# Notes on an Interface: A Minibinder for COX Assembly Mitochondrial Protein

A phenylalanine sits at the heart of this site, on a helix of COX assembly mitochondrial protein, with a cysteine, a methionine and a proline nearby. Lysines and arginines lie around this greasy patch, so a binder meets both oily surface and positive charge.

Target sequence: MDSANPDDFLRHVEKDVLIPKIMREKARVLCSDKVEVFTKCCQENGILMPVKCRSENAALKECLIAHYKDPALFEECKQEYLKEREEFRKTGIPLKKRQQQKEANSI

Starting binder, 86 residues: SAEELKERFERILARHKNKWDEILDKLIEKLEKEGGEDSKSLIERVKELQEEFKEAFDSFEEDALFWFNLFEDNEEELEEFINAFQ

The predicted pose of the binder on its target:
Amino acid sequence: MDSANPDDFLRHVEKDVLIPKIMREKARVLCSDKVEVFTKCCQENGILMPVKCRSENAALKECLIAHYKDPALFEECKQEYLKEREEFRKTGIPLKKRQQQKEANSI
Amino acid sequence: SAEELKERFERILARHKNKWDEILDKLIEKLEKEGGEDSKSLIERVKELQEEFKEAFDSFEEDALFWFNLFEDNEEELEEFINAFQ
Repeated sequence: MDSANPDDFLRHVEKDVLIPKIMREKARVLCSDKVEVFTKCCQENGILMPVKCRSENAALKECLIAHYKDPALFEECKQEYLKEREEFRKTGIPLKKRQQQKEANSI
Repeated sequence: SAEELKERFERILARHKNKWDEILDKLIEKLEKEGGEDSKSLIERVKELQEEFKEAFDSFEEDALFWFNLFEDNEEELEEFINAFQ
């Protein structure tokens, strides 16, 4: 009887490197509107951007911090990582390669 | 690389910060040459602005370096951002 699920156990590299990488990718997408607004502000203001784009910089930083402090996002990314780990264990095919195959097939 | 892009960003920020210092220093020098009581209060306002710019650049750099690590795997987006800053 395996009362502890071995798939819930995280190695240090998984917790400190691999899951945070997924979180960075998700945070970028979740905050993409704020990235676009900030980048446009920087383009329009040039050397004045640290003063003129203060609000846009703060909004982007707040969006990213909120997601990195969100335990629900970590759990979501953990579940996504565990799913990818299980699929790699079954197929031997890394996620990046499987996603390329899925997109090619969908056309 | 992401480290190379970070160093480039830091150099661009430092150049802009120094350029603003020079602009405001020259404005202060011009106001000192003109003299007068109105010039003294205006000089104090410009010095306050100069300090606010230094603080804004330092805060901006700190915030930007924080999210640079979040985009380090997306060098194309980082380079696009840095080019917009130049």

That phenylalanine is the target's F38; its neighbors are C42, M49 and P50, and the charges include R24, R28 and K61. The starting binder has three helices. Helix 2 does most of the work, with F53, F57, F60, F66, W67, L70 and F71 all touching the target. Helix 1 adds H16 and W20 near the target's loop, and helix 3 adds F81, A84 and F85.

Structures and outcomes alike are computed: a model predicts each complex and its interface score decides each verdict, with no assay behind it. Each mutant is built on the best design so far and compared with it.

## 1. H16D

Let's talk about H16D. The model predicts that it doesn't really change binding to the target. Position 16 is on the binder's helix 1, where H16 packs against the target's I47, and D16 still does. Around it, A56 gains V51, while F81 and F85 trade a few neighbors. Keeping the I47 contact may be why so different a side chain makes so little difference. The mutation is not carried forward.

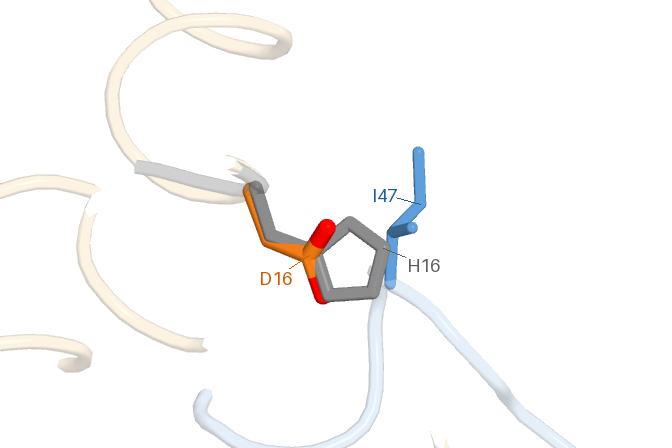
Close-up of H16D beside the target's I47, with the old side chain in gray, the new one in orange and the target in blue. Throughout, dashed lines are the polar contacts of just the one model drawn; the discussion ignores those that don't recur across predictions.

## 2. F57L, A84N and F85Y

The triple mutant F57L, A84N and F85Y is predicted to be unfavorable for binding. In the best design so far, F57 on helix 2 packs against the target's P50, while on helix 3 A84 rests on Q43 and F85 on M49. The mutant's pose is too uncertain to read new contacts from. One plausible reason is that N84 and Y85 bring polar groups to a largely oily contact, but the three mutations arrive together and none can be blamed alone. The starting design stays in place.

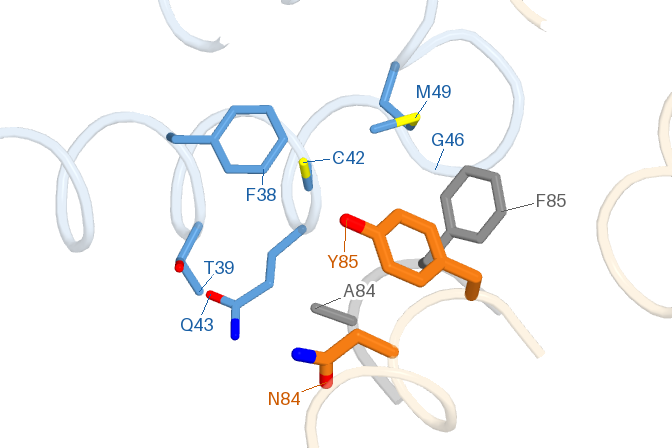
Close-up of F85Y and A84N, with the target's F38, T39, C42, Q43, G46 and M49.

## 3. F71N

Consider F71N, which is predicted to worsen binding. F71 lies toward the end of helix 2 and packs against the target's R28 and V35. Asparagine is smaller and polar, so it probably offers V35 much less hydrophobic contact. The model gives no trustworthy placement for N71, so that remains an inference. Since this is a single mutation, though, the predicted loss belongs to position 71. F71 stays.

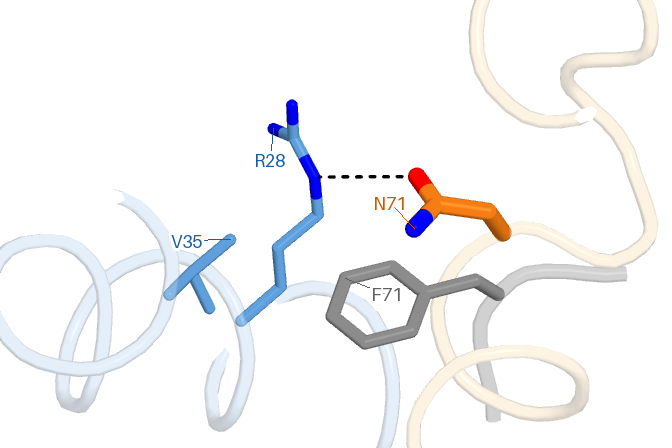
Close-up of F71N, with the target's R28 and V35.

## 4. F66M

Engineered into the best design so far, the F66M mutation is predicted to tighten binding to the target by a large margin. F66, on helix 2, packs against the target's I65; M66 holds no lasting contact of its own. Instead the whole pose shifts. H16 picks up M49, F53 picks up P50 and F60 picks up C42, while F81 lets go of F38 and M49. Methionine is still hydrophobic but has no ring, and the benefit may come through the new pose. The local contacts alone don't explain it. M66 is carried forward.

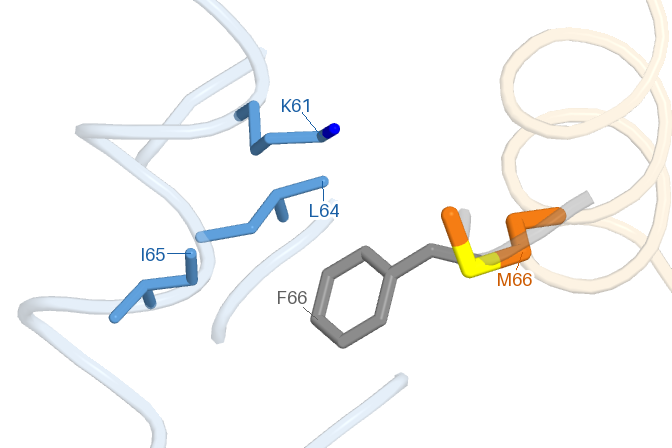
Close-up of F66M, with the target's K61, L64 and I65.

## 5. F60M

Let's talk about F60M. It is predicted to hurt binding to the target badly. F60 sits mid-helix 2 and reaches F38, C42, M49 and P50, the core of the oily patch. M60 keeps three of these and loses C42. The damage spreads: H16 loses M49, F53 loses P50 and D63 loses its packing on N57, though M66 gains K61 and L64. Methionine is hydrophobic too, so the likely missing ingredient is the aromatic ring. F60 stays.

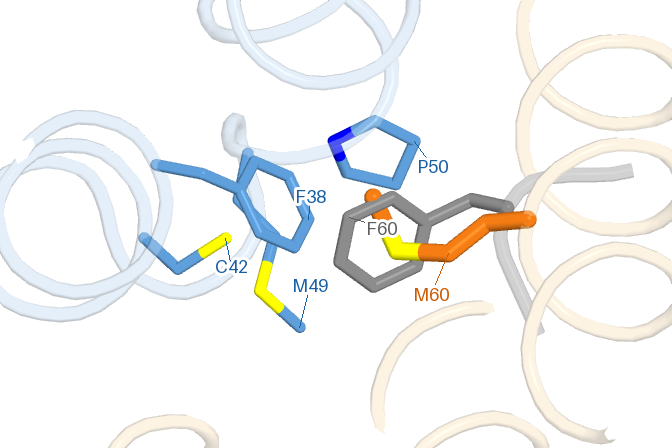
Close-up of F60M, with the target's F38, C42, M49 and P50.

## 6. I23F, F57Y and E77L

The combination of I23F, F57Y and E77L is predicted to be strongly unfavorable for binding. I23, on helix 1, only grazes the target's I47. F57 packs against P50, and E77, on helix 3, forms a salt bridge with R28. The mutant has no reliable pose. Leucine carries no charge, so L77 cannot keep that salt bridge, which may be part of the cost. The shares of F23 and Y57 can't be separated from it. None of the three is kept.

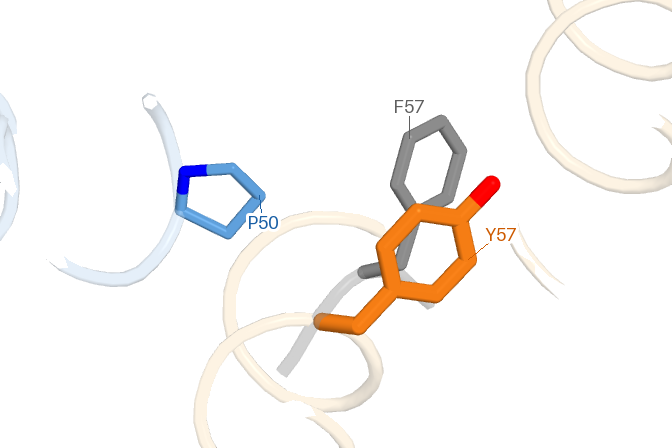
Close-up of F57Y, with the target's P50.

## 7. F53L, D63Q and E72D

Consider F53L, D63Q and E72D together, a mutant predicted to worsen binding greatly. All three positions are on helix 2. F53 packs against the target's P50, D63 pairs with K61 and hydrogen-bonds to N57, and E72 forms a salt bridge with R24. D72 keeps its charge on a shorter side chain, but Q63 is neutral and cannot form a salt bridge with K61. That is a reasonable suspect, not a proven one, because the model's pose is unreliable and three changes overlap. The best design so far is unchanged.

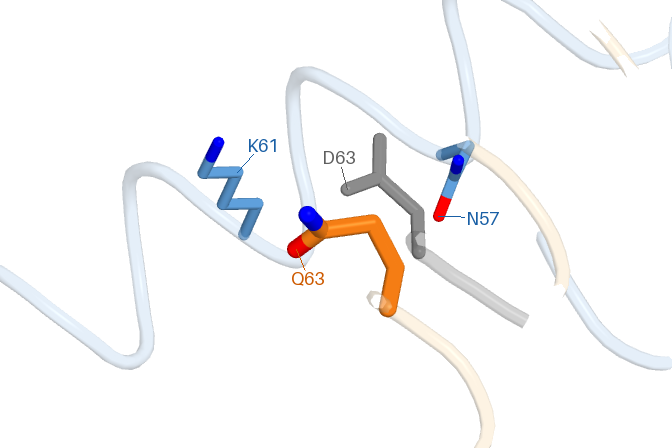
Close-up of D63Q, with the target's N57 and K61.

## 8. F53S, F57H and L70I

Engineered into the best design so far, the F53S, F57H and L70I mutations are predicted to loosen binding to the target severely. F53 and F57 both pack against the target's P50. Further along helix 2, L70 packs on L64, and its backbone hydrogen-bonds to R28. Serine is small and polar and histidine is more polar than phenylalanine, so the contact with P50 probably suffers. I70 is a milder change, but the trial cannot clear it, and no dependable pose shows where it goes. All three are dropped.

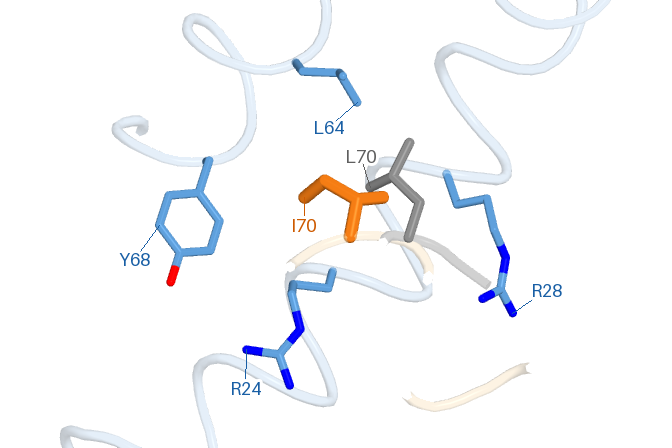
Close-up of L70I, with the target's R24, R28, L64 and Y68.

## 9. L13Y, F57L and L70W

Let's talk about L13Y, F57L and L70W. Together they are predicted to hurt binding to the target badly. L13, on helix 1, makes only slight contact with the target's M49; F57 packs against P50, and L70 against L64. Tryptophan is far bulkier than leucine, so W70 may not fit. With no settled pose to inspect, the contacts can't say which mutation matters most. The original residues remain.

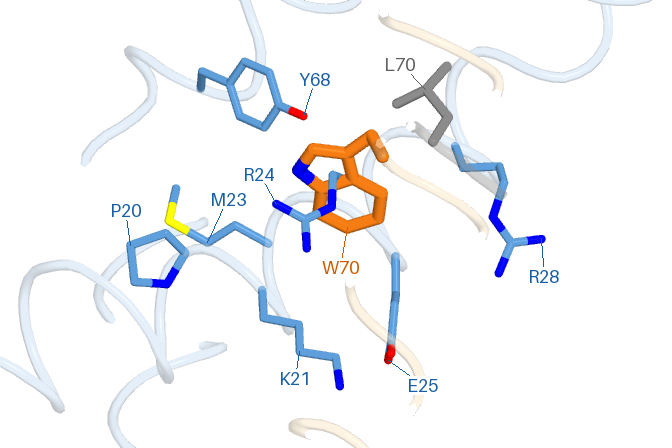
Close-up of L70W, laid onto the earlier design's pose, with the target's P20, K21, M23, R24, E25, R28 and Y68.

## 10. F57I, F60I and D73E

The mutant with F57I, F60I and D73E is predicted to be very unfavorable for binding. F57 and F60 face the target's oily patch from helix 2: F57 on P50, and F60 on F38, C42, M49 and P50. D73, in the loop after helix 2, sits near E25, which has the same charge, and glutamate does nothing to relieve that. Isoleucine is hydrophobic but not aromatic, so the loss of two rings is the likelier problem. The pose is too unsure to confirm it, and the mutations are not separated. None is carried forward.

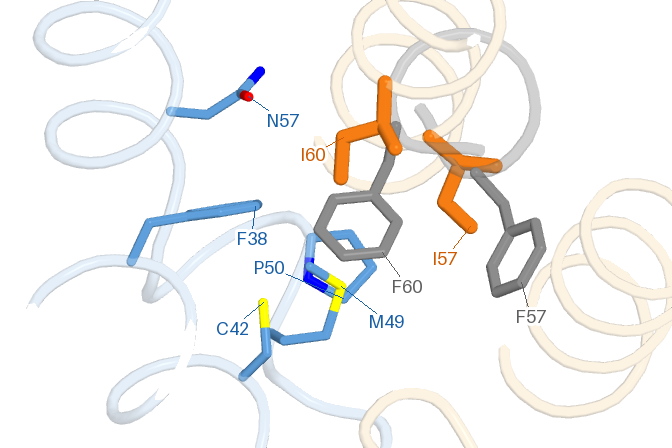
Close-up of F60I and F57I, with the target's F38, C42, M49, P50 and N57.

## 11. W67F

Consider W67F, which is predicted to worsen binding by a wide margin. W67, on helix 2, packs against the target's F38, L60, K61 and L64 and hydrogen-bonds to N57. Phenylalanine keeps an aromatic ring, but its side chain cannot make a hydrogen bond. Losing the link to N57 is therefore a plausible reason, though F67 has no confident placement to check it against. This mutation stands alone, so the predicted effect is its own. W67 stays.

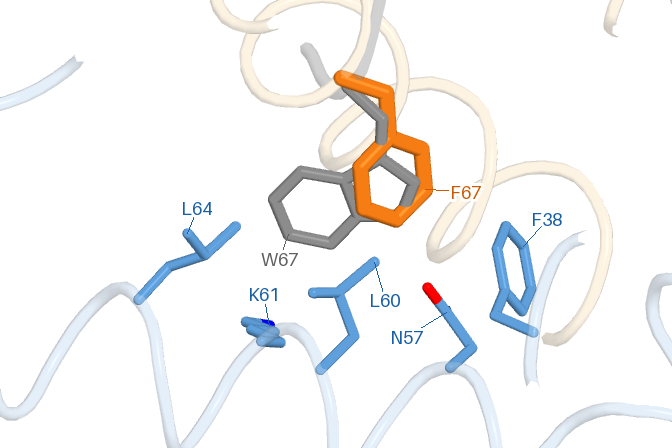
Close-up of W67F, with the target's F38, N57, L60, K61 and L64.

## 12. A56Q, F60L and W67V

Engineered into the best design so far, the A56Q, F60L and W67V mutations are predicted to loosen binding to the target. Here the contacts can be read. Q56 packs on the target's R54, where A56 made only faint contact. L60 keeps F38 and M49 but gives up C42 and P50. V67 touches V35 and L60 and loses the hydrogen bond to N57. D63 also loses its salt bridge with K61, and small gains by A64, M66 and A84 don't make up for it. Smaller, ringless side chains at 60 and 67 are a likely cause, though the two are not separated. The best design so far stands.

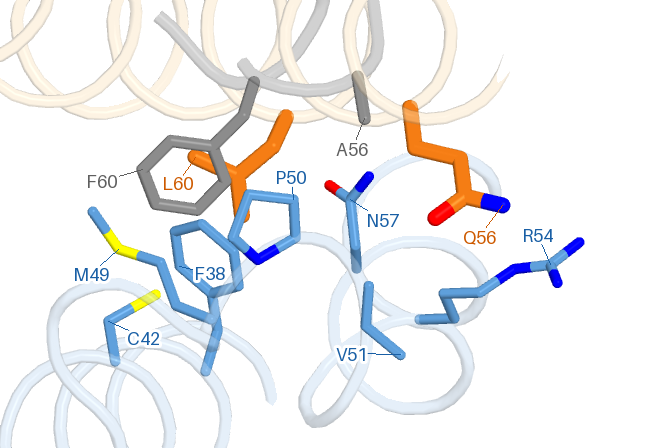
Close-up of F60L and A56Q, with the target's F38, C42, M49, P50, V51, R54 and N57.

## 13. F53Y, F71I and F85Y

Let's talk about F53Y, F71I and F85Y. The model expects them to hurt binding to the target badly. F53 packs against the target's P50, F71 against R28, and F85, on helix 3, against F38, C42 and M49. Y85 would bring a polar hydroxyl to that oily group, one possible cost. Without a dependable pose, the trial does not show which of the three does the harm. All three are left behind.

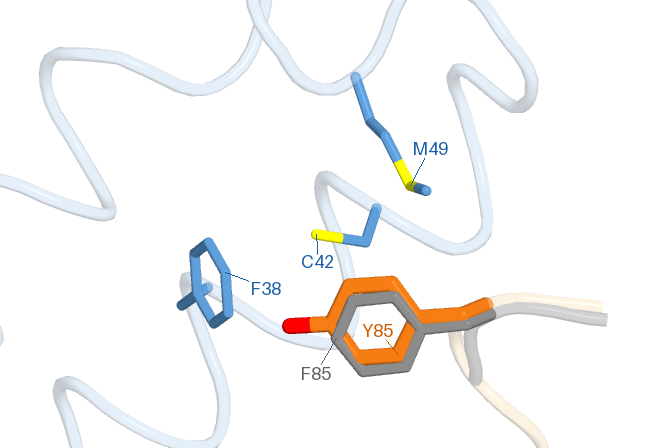
Close-up of F85Y, laid onto the earlier design's pose, with the target's F38, C42 and M49.

## 14. F53Y, E72L and N74D

The trio F53Y, E72L and N74D is predicted to be favorable for binding. Y53 still packs against the target's P50, and its side chain adds a hydrogen bond to the backbone of I47. L72 gives up the salt bridge that E72 makes with R24 and finds no lasting contact in return. Position 74, in the loop, has none before or after. The new hydrogen bond is the clearest candidate for the gain, but the trial doesn't isolate it. Y53, L72 and D74 join M66 in the best design so far.

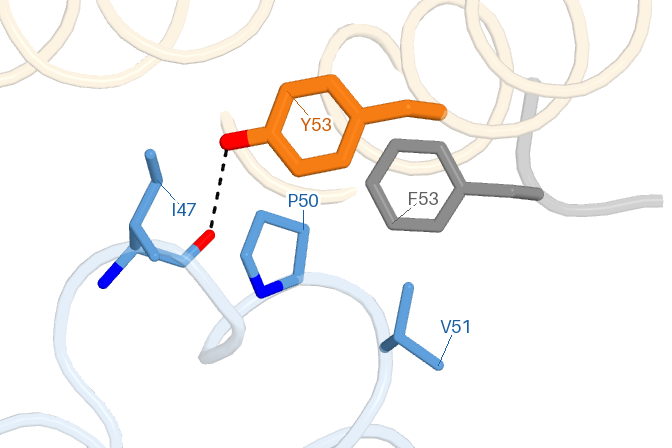
Close-up of F53Y, with the target's I47, P50 and V51.

## 15. E10R, W67Q and L70F

Consider E10R, W67Q and L70F, a set predicted to improve binding. Position 10, on helix 1, has no lasting target contact with either residue. Q67 gives up F38 and K61 but keeps the hydrogen bond to the target's N57 and adds one to that residue's backbone. F70 still packs on L64 and adds R24, A27 and Y68, while its own backbone keeps the hydrogen bond to R28. A larger hydrophobic side chain at 70 and a polar one at 67 both look useful, but their shares are unknown. All three mutations are carried forward.

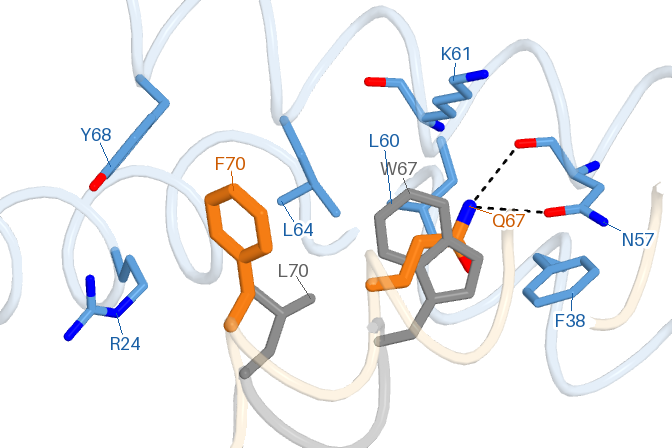
Close-up of W67Q and L70F, with the target's R24, F38, N57, L60, K61, L64 and Y68.

## 16. F70L

Engineered into the best design so far, the F70L mutation is predicted to loosen binding to the target drastically. It restores the starting residue at position 70 while everything else stays. L70 now touches only the target's R24. Contacts with A27, L64 and Y68 go, as does the backbone hydrogen bond to R28, and D73 loses K21. Leucine is smaller and has no ring, which probably leaves this part of the site poorly covered. F70 stays.

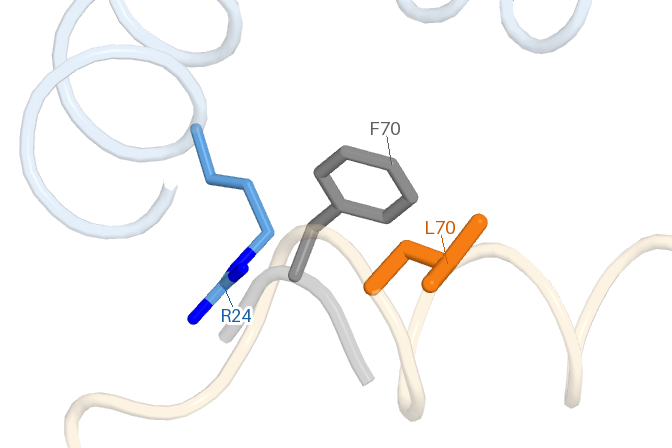
Close-up of F70L, with the old binder laid onto the new pose, and the target's R24.

## What this target wants from a binder

The overall best is the mutant from trial 15, which carries E10R, F53Y, F66M, W67Q, L70F, E72L and N74D. It is predicted to be far better than the starting design.

Final sequence: SAEELKERFRRILARHKNKWDEILDKLIEKLEKEGGEDSKSLIERVKELQEEYKEAFDSFEEDALMQFNFFLDDEEELEEFINAFQ

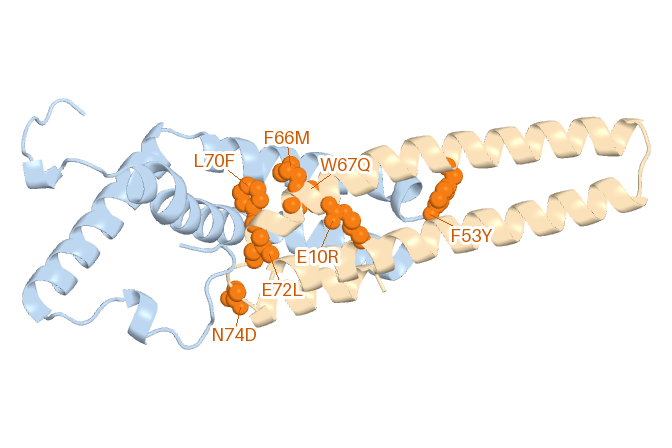
The whole final complex, with the target in pale blue, the binder in pale orange and the side chains that differ from the start as orange spheres.

The predictions favor a binder that presses an aromatic-rich helix 2 against the target's oily patch. Position 60 wants phenylalanine, facing F38, C42, M49 and P50: methionine alone is predicted to be costly, and leucine and isoleucine appear only in losing combinations. Position 57 also seems to prefer phenylalanine, since every mutant that changes it falls behind, though always in company. Position 71 disfavors asparagine, and F85 is best left alone, with less certainty.

Position 67 appears to need a hydrogen bond to N57. Tryptophan and glutamine both make it; phenylalanine, which cannot, is predicted to fail on its own. Position 70 favors phenylalanine in the final design, where leucine is clearly worse. Position 66 favors methionine over phenylalanine, for reasons the contacts leave open. At 53, tyrosine does well in one set and poorly in another, so its value may depend on its partners.

Charge calls for more care. Acidic residues at 63 and 77 face K61 and R28, and the mutants that neutralize them are predicted to lose, though never in isolation. Yet E72L gives up a salt bridge within a winning set, so not every charge pair seems essential. The predictions favor keeping the aromatic core and the link to N57 first, and avoiding small, polar or ringless replacements at the center of helix 2.